# Fitting a minibinder to a transposase, swap by swap

The binder covers one face of a sheet of strands, along with the neighbouring loops and chain ends, on a DDE family transposase from Streptomycetaceae. This surface mixes aromatic and aliphatic side chains with charged ones, especially arginines. The sequence here may represent just one domain of the protein.

Target: MFAVELSFTVDRVGVPPSTETVEASVLRNGCGGRTRLEHLRVRRIAQAMFVVAFLAARTAGDASDFARRIGWQVSAELRHLQYIGQRVWTGDDF

Starting binder, a helical protein of 84 residues: MSLSEEELERLIEAAKKIAENFVEKYKKDPSKSVSEMLDELFDAFDELARKFVRNEDPDSYERYEAIRVVRGYLAYNAAFLLSQ

Here is the predicted structure of the unmutated complex.
């Protein structure tokens, strides 16, 4: 299992999606394939939105690729939210 | 990093304790789902972190960056232990 962080920016104008709306979009797009989304936590701070996803995948690369796909799909579904990237938390980060 | 060195050390220690308690609790009660355990873990940490960062406060962004890394440490440890 891998912890992967998805990062988004939130537009300065307009009404951005709520954390609950982002959660629902991630869950909806986290279905299918060999990688499974087991759990997630969404948090917004100012103009940033962060999602920590727990992914059942064979490798960190597979988890990262799956998270990247989710990030783009969520950004395509939700206005005022732009995907920046993903980060797999590894032991080397600490 | 906007947090003082002392504040950061306290958060790291708290995150270590929360992660250790998670492992102990998971081993003692295997009837709980992984998702329930992760929710409880993050709720405990996020409640503690509210003392340092308020979501509605735009001036909290730099403080949250430090807390984000500590939260990443928590997430990594939880994922590692669940992989065993």
């Amino acid at each position: 299992m891998f912890a992967v962080e998805l990062s988004f920016t939130v537009d300065r104008v307009g009404v951005p999606p709520s954390t609950e709306t982002v959660e629902a979009s991630v869950l909806r797009n986290g279905c299918g394939g060999r990688t499974r989304l087991e759990h997630l936590r969404v948090r917004r701070i100012a103009q940033a939105m962060f999602v920590v996803a727990f992914l059942a995948a064979r490798t960190a690369g597979d988890a990262s690729d799956f998270a990247r796909r989710i990030g783009w799909q969520v950004s395509a579904e939700l206005r005022h939210l732009q995907y920046i990237g993903q980060r797999v938390w590894t032991g080397d980060d600490f | 990093m906007s947090l003082s060195e002392e504040e950061l050390e306290r958060l790291i220690e708290a995150a270590k304790k929360i992660a250790e308690n998670f492992v102990e609790k998971y081993k003692k009660d295997p009837s709980k789902s992984v998702s329930e355990m992760l929710d409880e873990l993050f709720d405990a940490f996020d409640e503690l972190a509210r003392k340092f960062v308020r979501n509605e406060d735009p001036d909290s962004y730099e403080r949250y960056e430090a807390i984000r890394v500590v939260r990443g440490y928590l997430a990594y440890n939880a994922a590692f232990l669940l992989s065993q």

None of these binders has been made or assayed; their structures and binding outcomes are all computed. Each design makes one swap in the reference, meaning the best binder so far, and replaces it only by ranking higher.

## Tyr73Lys

What happens when a tyrosine in the binder's third helix becomes lysine?

Prediction: The design ranks far lower. Binder Tyr73 rests against target Phe94, and with lysine the binder cannot be placed reliably. Trading a ring for a flexible, charged chain probably deprives the phenylalanine of a suitable partner.

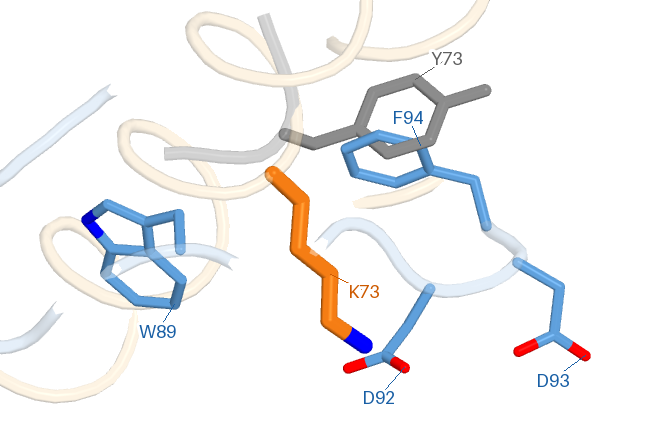
Tyr73Lys, with the old side chain in gray, the new one in orange, and target Trp89, Asp92, Asp93 and Phe94 in blue. These views use one predicted model apiece and draw its polar contacts as dashes; only those that persist from model to model count as bonds in the text.

## Ala78Tyr

Further along that helix, how does tyrosine fare in place of alanine?

Prediction: This swap is expected to hurt greatly. The methyl group of binder Ala78 meets target Phe54, whereas the tyrosine design has no dependable docking arrangement. A plausible reading is that the helix lies too close to the sheet to admit a ring.

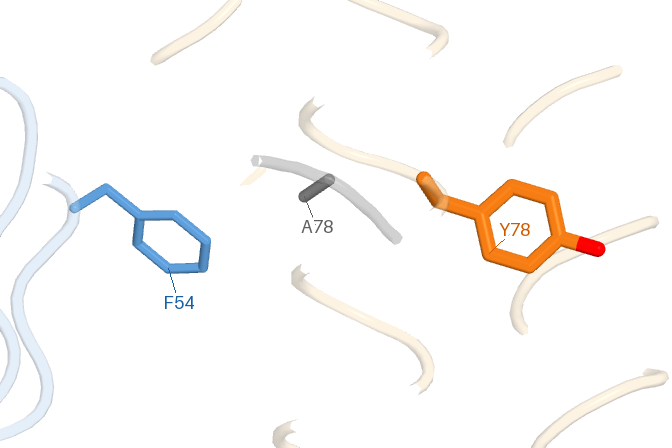
Ala78Tyr beside target Phe54.

## Tyr76Ser

What if Tyr76, also in the binder's third helix, becomes serine?

Prediction: A weaker binder is expected. Tyrosine spreads across target Trp89, Thr90, Gly91 and Phe94, of which serine reaches only Trp89. New contacts elsewhere, including a hydrogen bond from binder Tyr64 to target Ser7, apparently cannot make up for the lost coverage.

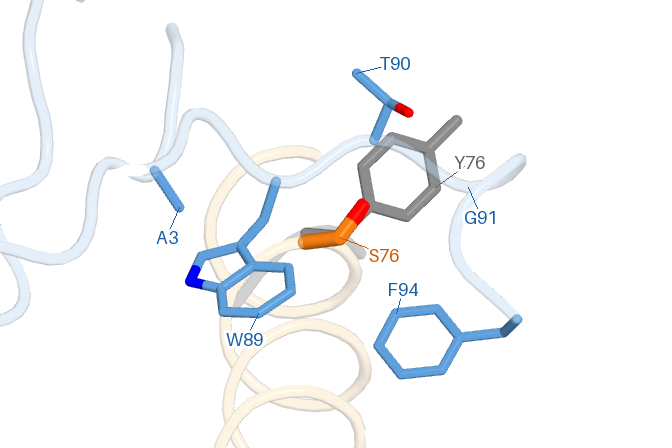
Tyr76Ser with target Ala3, Trp89, Thr90, Gly91 and Phe94.

## Leu38Ala

In the binder's second helix, what comes of shortening leucine to alanine?

Prediction: The design is less likely to bind, by the model. Both side chains touch target His39 and Phe54, and binder Tyr61 gains contact with target Phe50. The partners alone do not explain the decline, though alanine presumably buries less nonpolar surface against them.

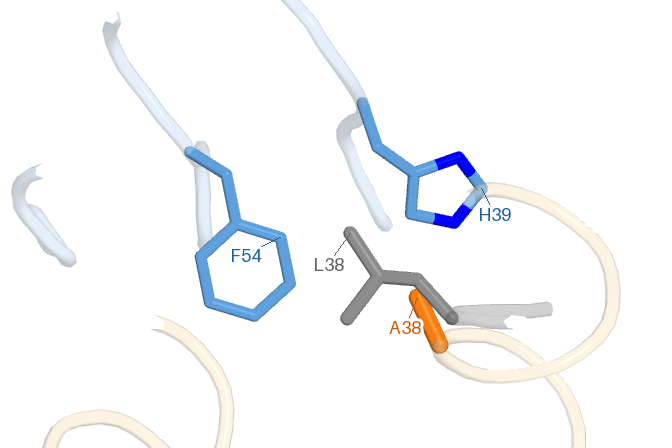
Leu38Ala near target His39 and Phe54.

## Tyr76Ala

How does alanine, which favors helices, do at binder position 76?

Prediction: It ranks lower than the reference. Alanine keeps target Trp89 and Thr90 within reach but loses Gly91 and Phe94. Since small polar and small nonpolar replacements both fall short, the missing ring looks like the common cause.

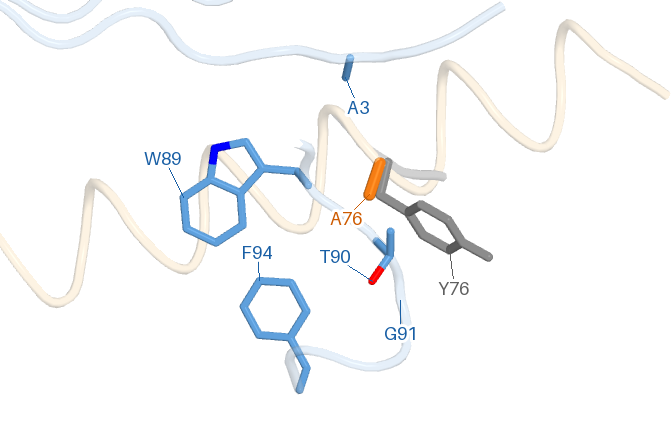
Tyr76Ala among target Ala3, Trp89, Thr90, Gly91 and Phe94.

## Tyr76Met

And what of the longer methionine at the same position?

Prediction: The swap is expected to hurt. Methionine retains tyrosine's partners, target Trp89, Thr90, Gly91 and Phe94, but a flexible chain may fit them less well than a flat ring. Other changes complicate that inference: binder Tyr61 and Leu82 gain packing, while binder Arg71 approaches the similarly charged target Arg87.

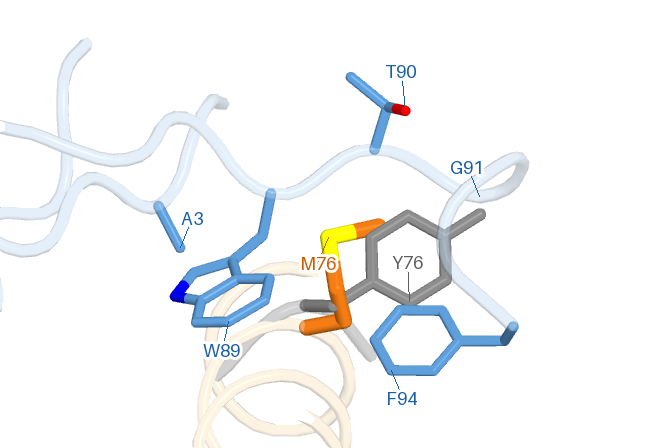
Tyr76Met alongside target Ala3, Trp89, Thr90, Gly91 and Phe94.

## Asp39Tyr

What follows when an aspartate in the binder's second helix gives way to tyrosine?

Prediction: Binding becomes far less likely, by the model. Binder Asp39 forms a salt bridge with target Arg41, and the tyrosine design finds no convincing placement. A neutral ring cannot balance arginine's positive charge, and its bulk may add to the difficulty.

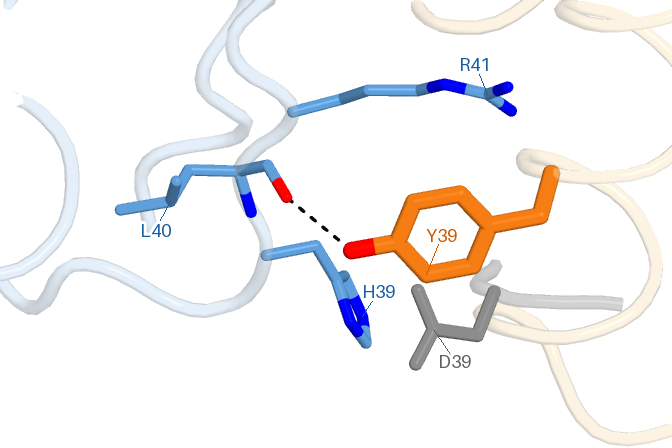
Asp39Tyr with target His39, Leu40 and Arg41.

## Gly72Pro

Suppose the glycine in the binder's third helix becomes proline: what then?

Prediction: The result is expected to be a much weaker binder. Binder Gly72 only grazes target Trp89 and Phe94, yet with proline the arrangement of the complex is uncertain. Proline lacks the backbone hydrogen needed for helical hydrogen bonding, so it may distort a helix that supplies much of the interface.

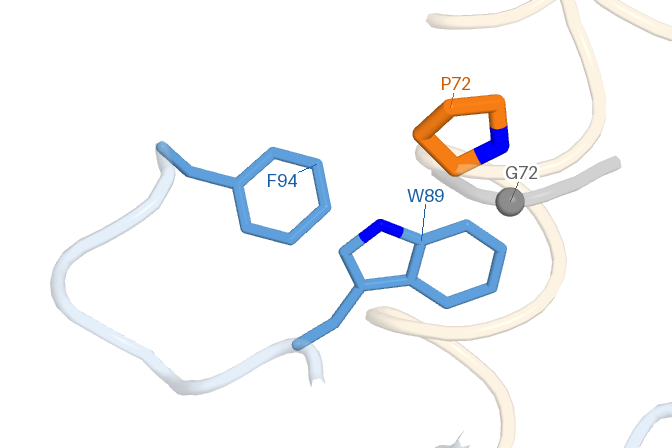
Gly72Pro near target Trp89 and Phe94.

## Asn55Gly

In the loop after the binder's second helix, what does glycine do in place of asparagine?

Prediction: This design ranks lower. Asparagine lightly brushes target Arg44, Ile45 and Ala46; glycine brushes only Ala46, although binder Tyr61 picks up target Phe50. With such faint contacts at stake, the cost may come from a more flexible loop.

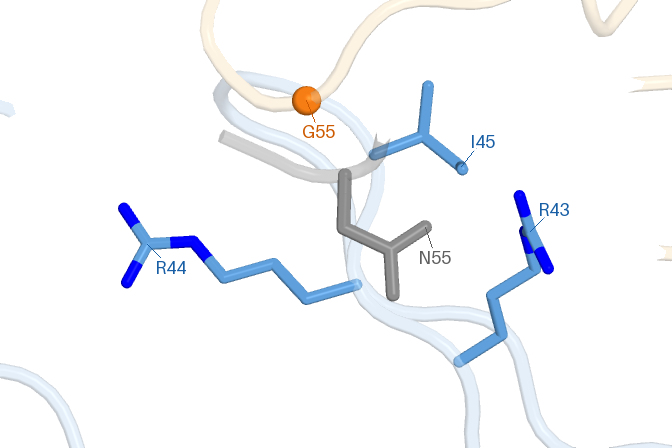
Asn55Gly beside target Arg43, Arg44 and Ile45.

## Ala79Val

Toward the end of the binder's third helix, how does valine compare with alanine?

Prediction: Valine is expected to hurt severely. Binder Ala79 nestles among target Met1, Phe2, Ala3 and Phe54, and after the swap no trustworthy complex emerges. Valine branches right next to the backbone, which probably crowds this snug site.

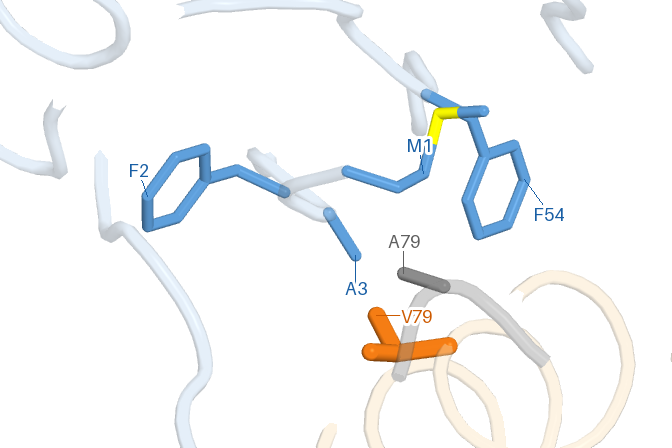
Ala79Val among target Met1, Phe2, Ala3 and Phe54.

## Tyr61Val

Near the start of that helix, what is the effect of valine replacing tyrosine?

Prediction: The ranking is about the same, and the reference stays. Either side chain lies against target Ile45 and Ala48. Nearby, binder Val53 gains packing with target Ile45, while binder Pro58 and the Asn55 backbone engage target Ala46. Perhaps a smaller nonpolar group suffices, or these additions offset the ring's loss.

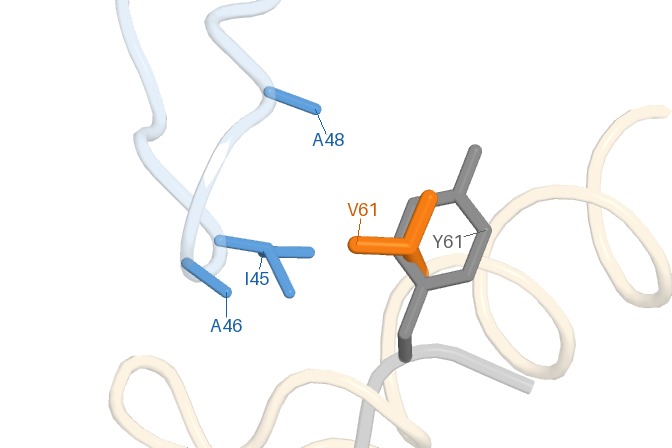
Tyr61Val with target Ile45, Ala46 and Ala48.

## Val69Tyr

What about the opposite exchange, midway along the same helix?

Prediction: The design is about as likely to bind as the reference, by the model, and is not kept. Valine and tyrosine both lean on target Phe94. There seems to be room for the ring, but it finds no new partner.

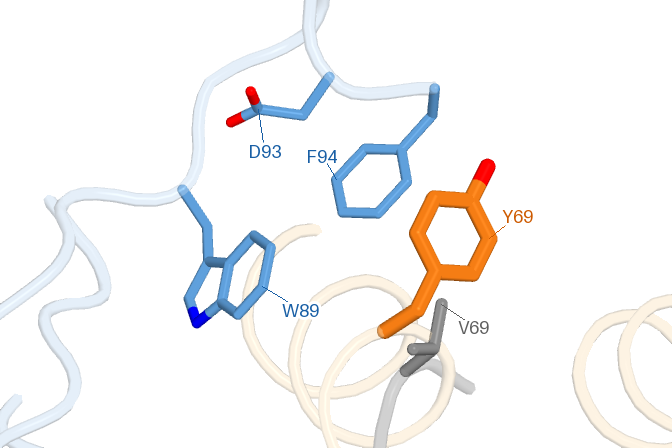
Val69Tyr near target Trp89, Asp93 and Phe94.

## Asp59Glu

In the loop before the binder's third helix, what happens if aspartate lengthens to glutamate?

Prediction: The design ranks higher and becomes the reference. Neither acid holds a persistent contact with the target in this comparison, but a hydrogen bond appears between the backbones of binder Asn55 and target Ala46. The benefit may be indirect, through the way the loop settles.

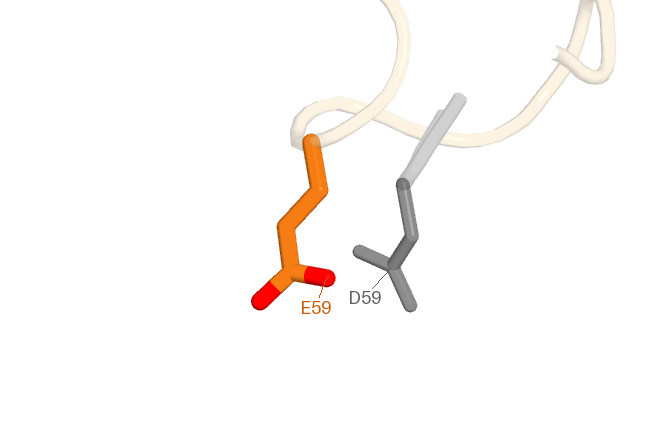
Asp59Glu, with no target residue near enough to be drawn.

## Tyr76Leu

With Glu59 now in the binder, how does leucine serve at position 76?

Prediction: A far weaker binder is expected. Leucine touches target Trp89, Thr90 and Phe94 but loses Gly91, and the binder shifts. Binder Ser35 and Asp39 give up hydrogen bonds to target His39, which now meets binder Val34, while binder Ser35 and Leu38 gain contacts with target Arg41. As with the other replacements, tyrosine's shape seems hard to imitate, though why leucine costs so much is unclear.

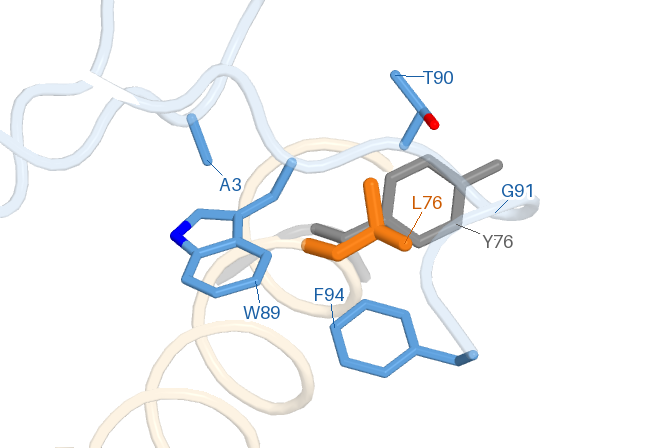
Tyr76Leu with target Ala3, Trp89, Thr90, Gly91 and Phe94.

## Arg71Lys

What results from exchanging one positive side chain for another in the binder's third helix?

Prediction: The lysine design ranks far below the reference. Binder Arg71 sits near target Arg41, a potentially repulsive pairing, whereas lysine forms a salt bridge with target Glu5 and touches target Val52. Binder Arg68 loses its packing against that glutamate. These changes look mostly favorable and do not account for the large drop.

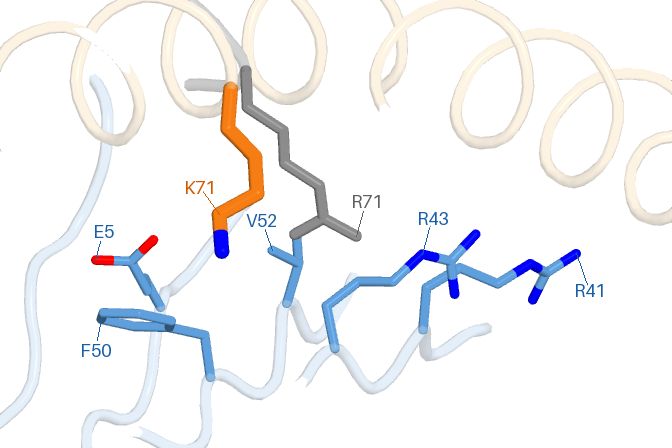
Arg71Lys amid target Glu5, Arg41, Arg43, Phe50 and Val52.

## Val53Pro

At the end of the binder's second helix, how does proline fare in place of valine?

Prediction: It is expected to hurt. Valine skims target Arg43 and Ile45, while proline makes no lasting contact. The binder shifts, rearranging around target His39 and Arg41 just as it does with Tyr76Leu. Proline may disturb the helix end and so alter how the whole helix sits.

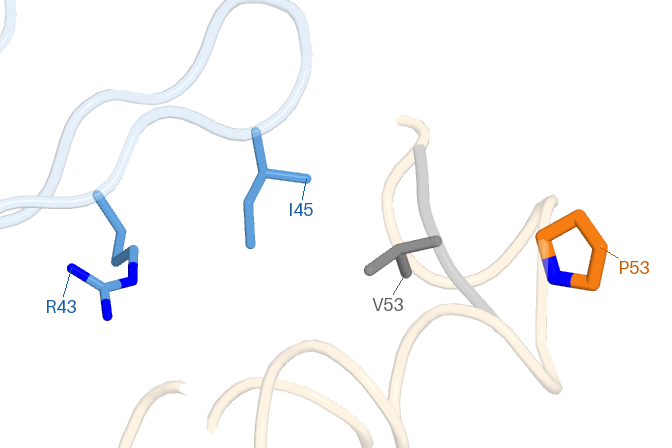
Val53Pro beside target Arg43 and Ile45.

## Val53Ile

And what does isoleucine do at that position?

Prediction: This design is more likely to bind, by the model, and takes over as the reference. Isoleucine only skims target Arg43, losing valine's light touch on Ile45. Binder Tyr61 gains packing with target Ile45, while binder Asn55 loses its backbone bond to target Ala46 and binder Tyr64 leaves target Phe50. These mixed changes offer no clear explanation; the extra carbon might improve packing within the binder.

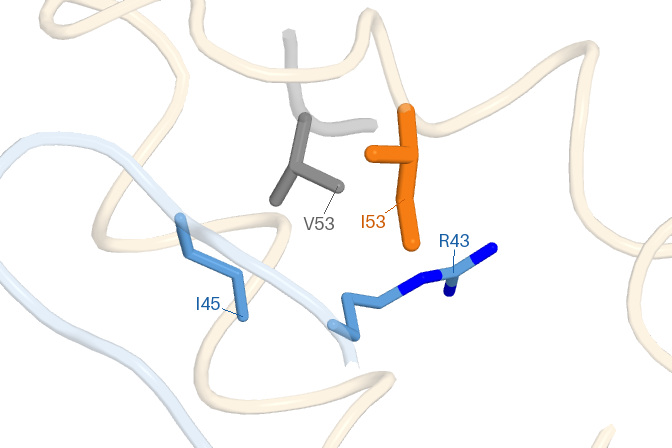
Val53Ile beside target Arg43 and Ile45.

## Tyr64Met

In a binder carrying Ile53 and Glu59, what if Tyr64 in the third helix becomes methionine?

Prediction: The swap is expected to help, and it is carried forward. Tyrosine contacts target Arg43 and Ile45; methionine keeps only Ile45. Along the second helix, binder Val34 meets target His39, and binder Ser35 moves its hydrogen bonding from that histidine to target Arg41. Binder Asp39 loses its packing with the histidine and a backbone hydrogen bond with the arginine. A pliable, nonpolar chain may suit target Ile45 while letting the binder settle differently.

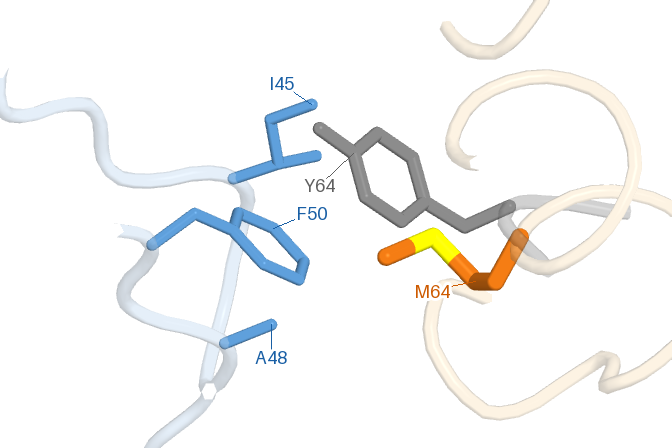
Tyr64Met, with the old binder laid onto the new pose, near target Ile45, Ala48 and Phe50.

## Tyr73Lys in the updated reference

How does lysine at binder position 73 fare alongside Ile53, Glu59 and Met64?

Prediction: Again the design ranks far lower, so the reference stands. Binder Tyr73 still rests on target Phe94, and lysine again leaves the binder's placement unresolved. The repeat suggests that the preference for tyrosine over lysine survives the changes elsewhere.

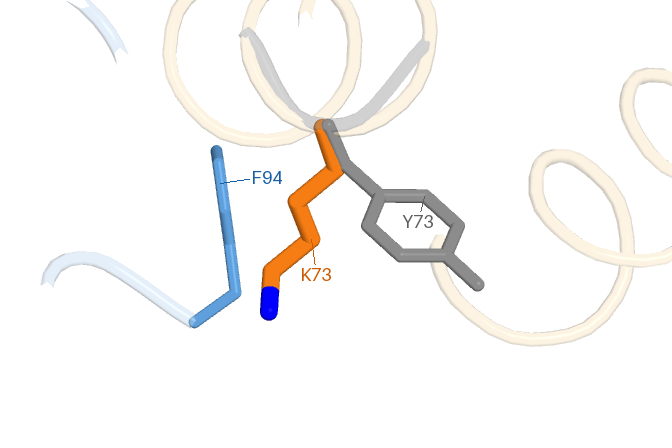
Tyr73Lys beside target Phe94.

## Asp59Glu, Val53Ile and Tyr64Met together

The best design overall combines these three swaps. It ranks far higher than the starting binder, and its interface is predicted with confidence.

Final binder: MSLSEEELERLIEAAKKIAENFVEKYKKDPSKSVSEMLDELFDAFDELARKFIRNEDPESYERMEAIRVVRGYLAYNAAFLLSQ

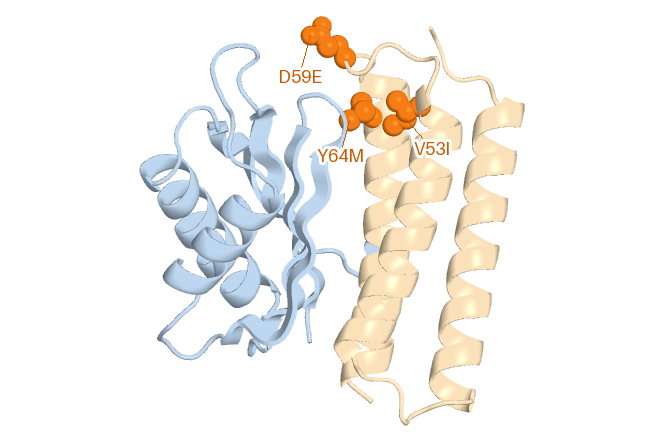
The whole final complex, with the target in pale blue, the binder in pale orange, and side chains that differ from the start as orange spheres.

## What does this target want from a binder?

The predictions favor aromatic side chains against the target's C-terminal stretch: binder Tyr73 on target Phe94, and binder Tyr76 across target Trp89, Thr90, Gly91 and Phe94. Around target Phe54, they favor small alanines at binder positions 78 and 79, but leucine over alanine at 38. Binder Phe42 also covers this patch, though no swap probes it.

Acidic side chains suit several of the target's arginines. In the final modelled complex, binder Asp39 pairs with target Arg41, binder Asp43 and Asp46 with target Arg43, and binder Glu59 with target Arg12. That last bridge is not established when Glu59 first enters, so it cannot be credited with the original gain. Target Glu5 pairs with binder Arg68 and Arg71, and at 71 arginine is strongly favored over lysine.

Near target Ile45, the predictions favor nonpolar isoleucine at binder position 53 and methionine at 64. Binder positions 61 and 69 are more permissive, each accepting valine or tyrosine. The swaps to avoid, by the model, are those that put proline in the contacting helices or glycine at binder position 55, enlarge the closely packed alanines, trade binder Asp39 for a bulky neutral residue, or remove the rings at binder positions 73 and 76.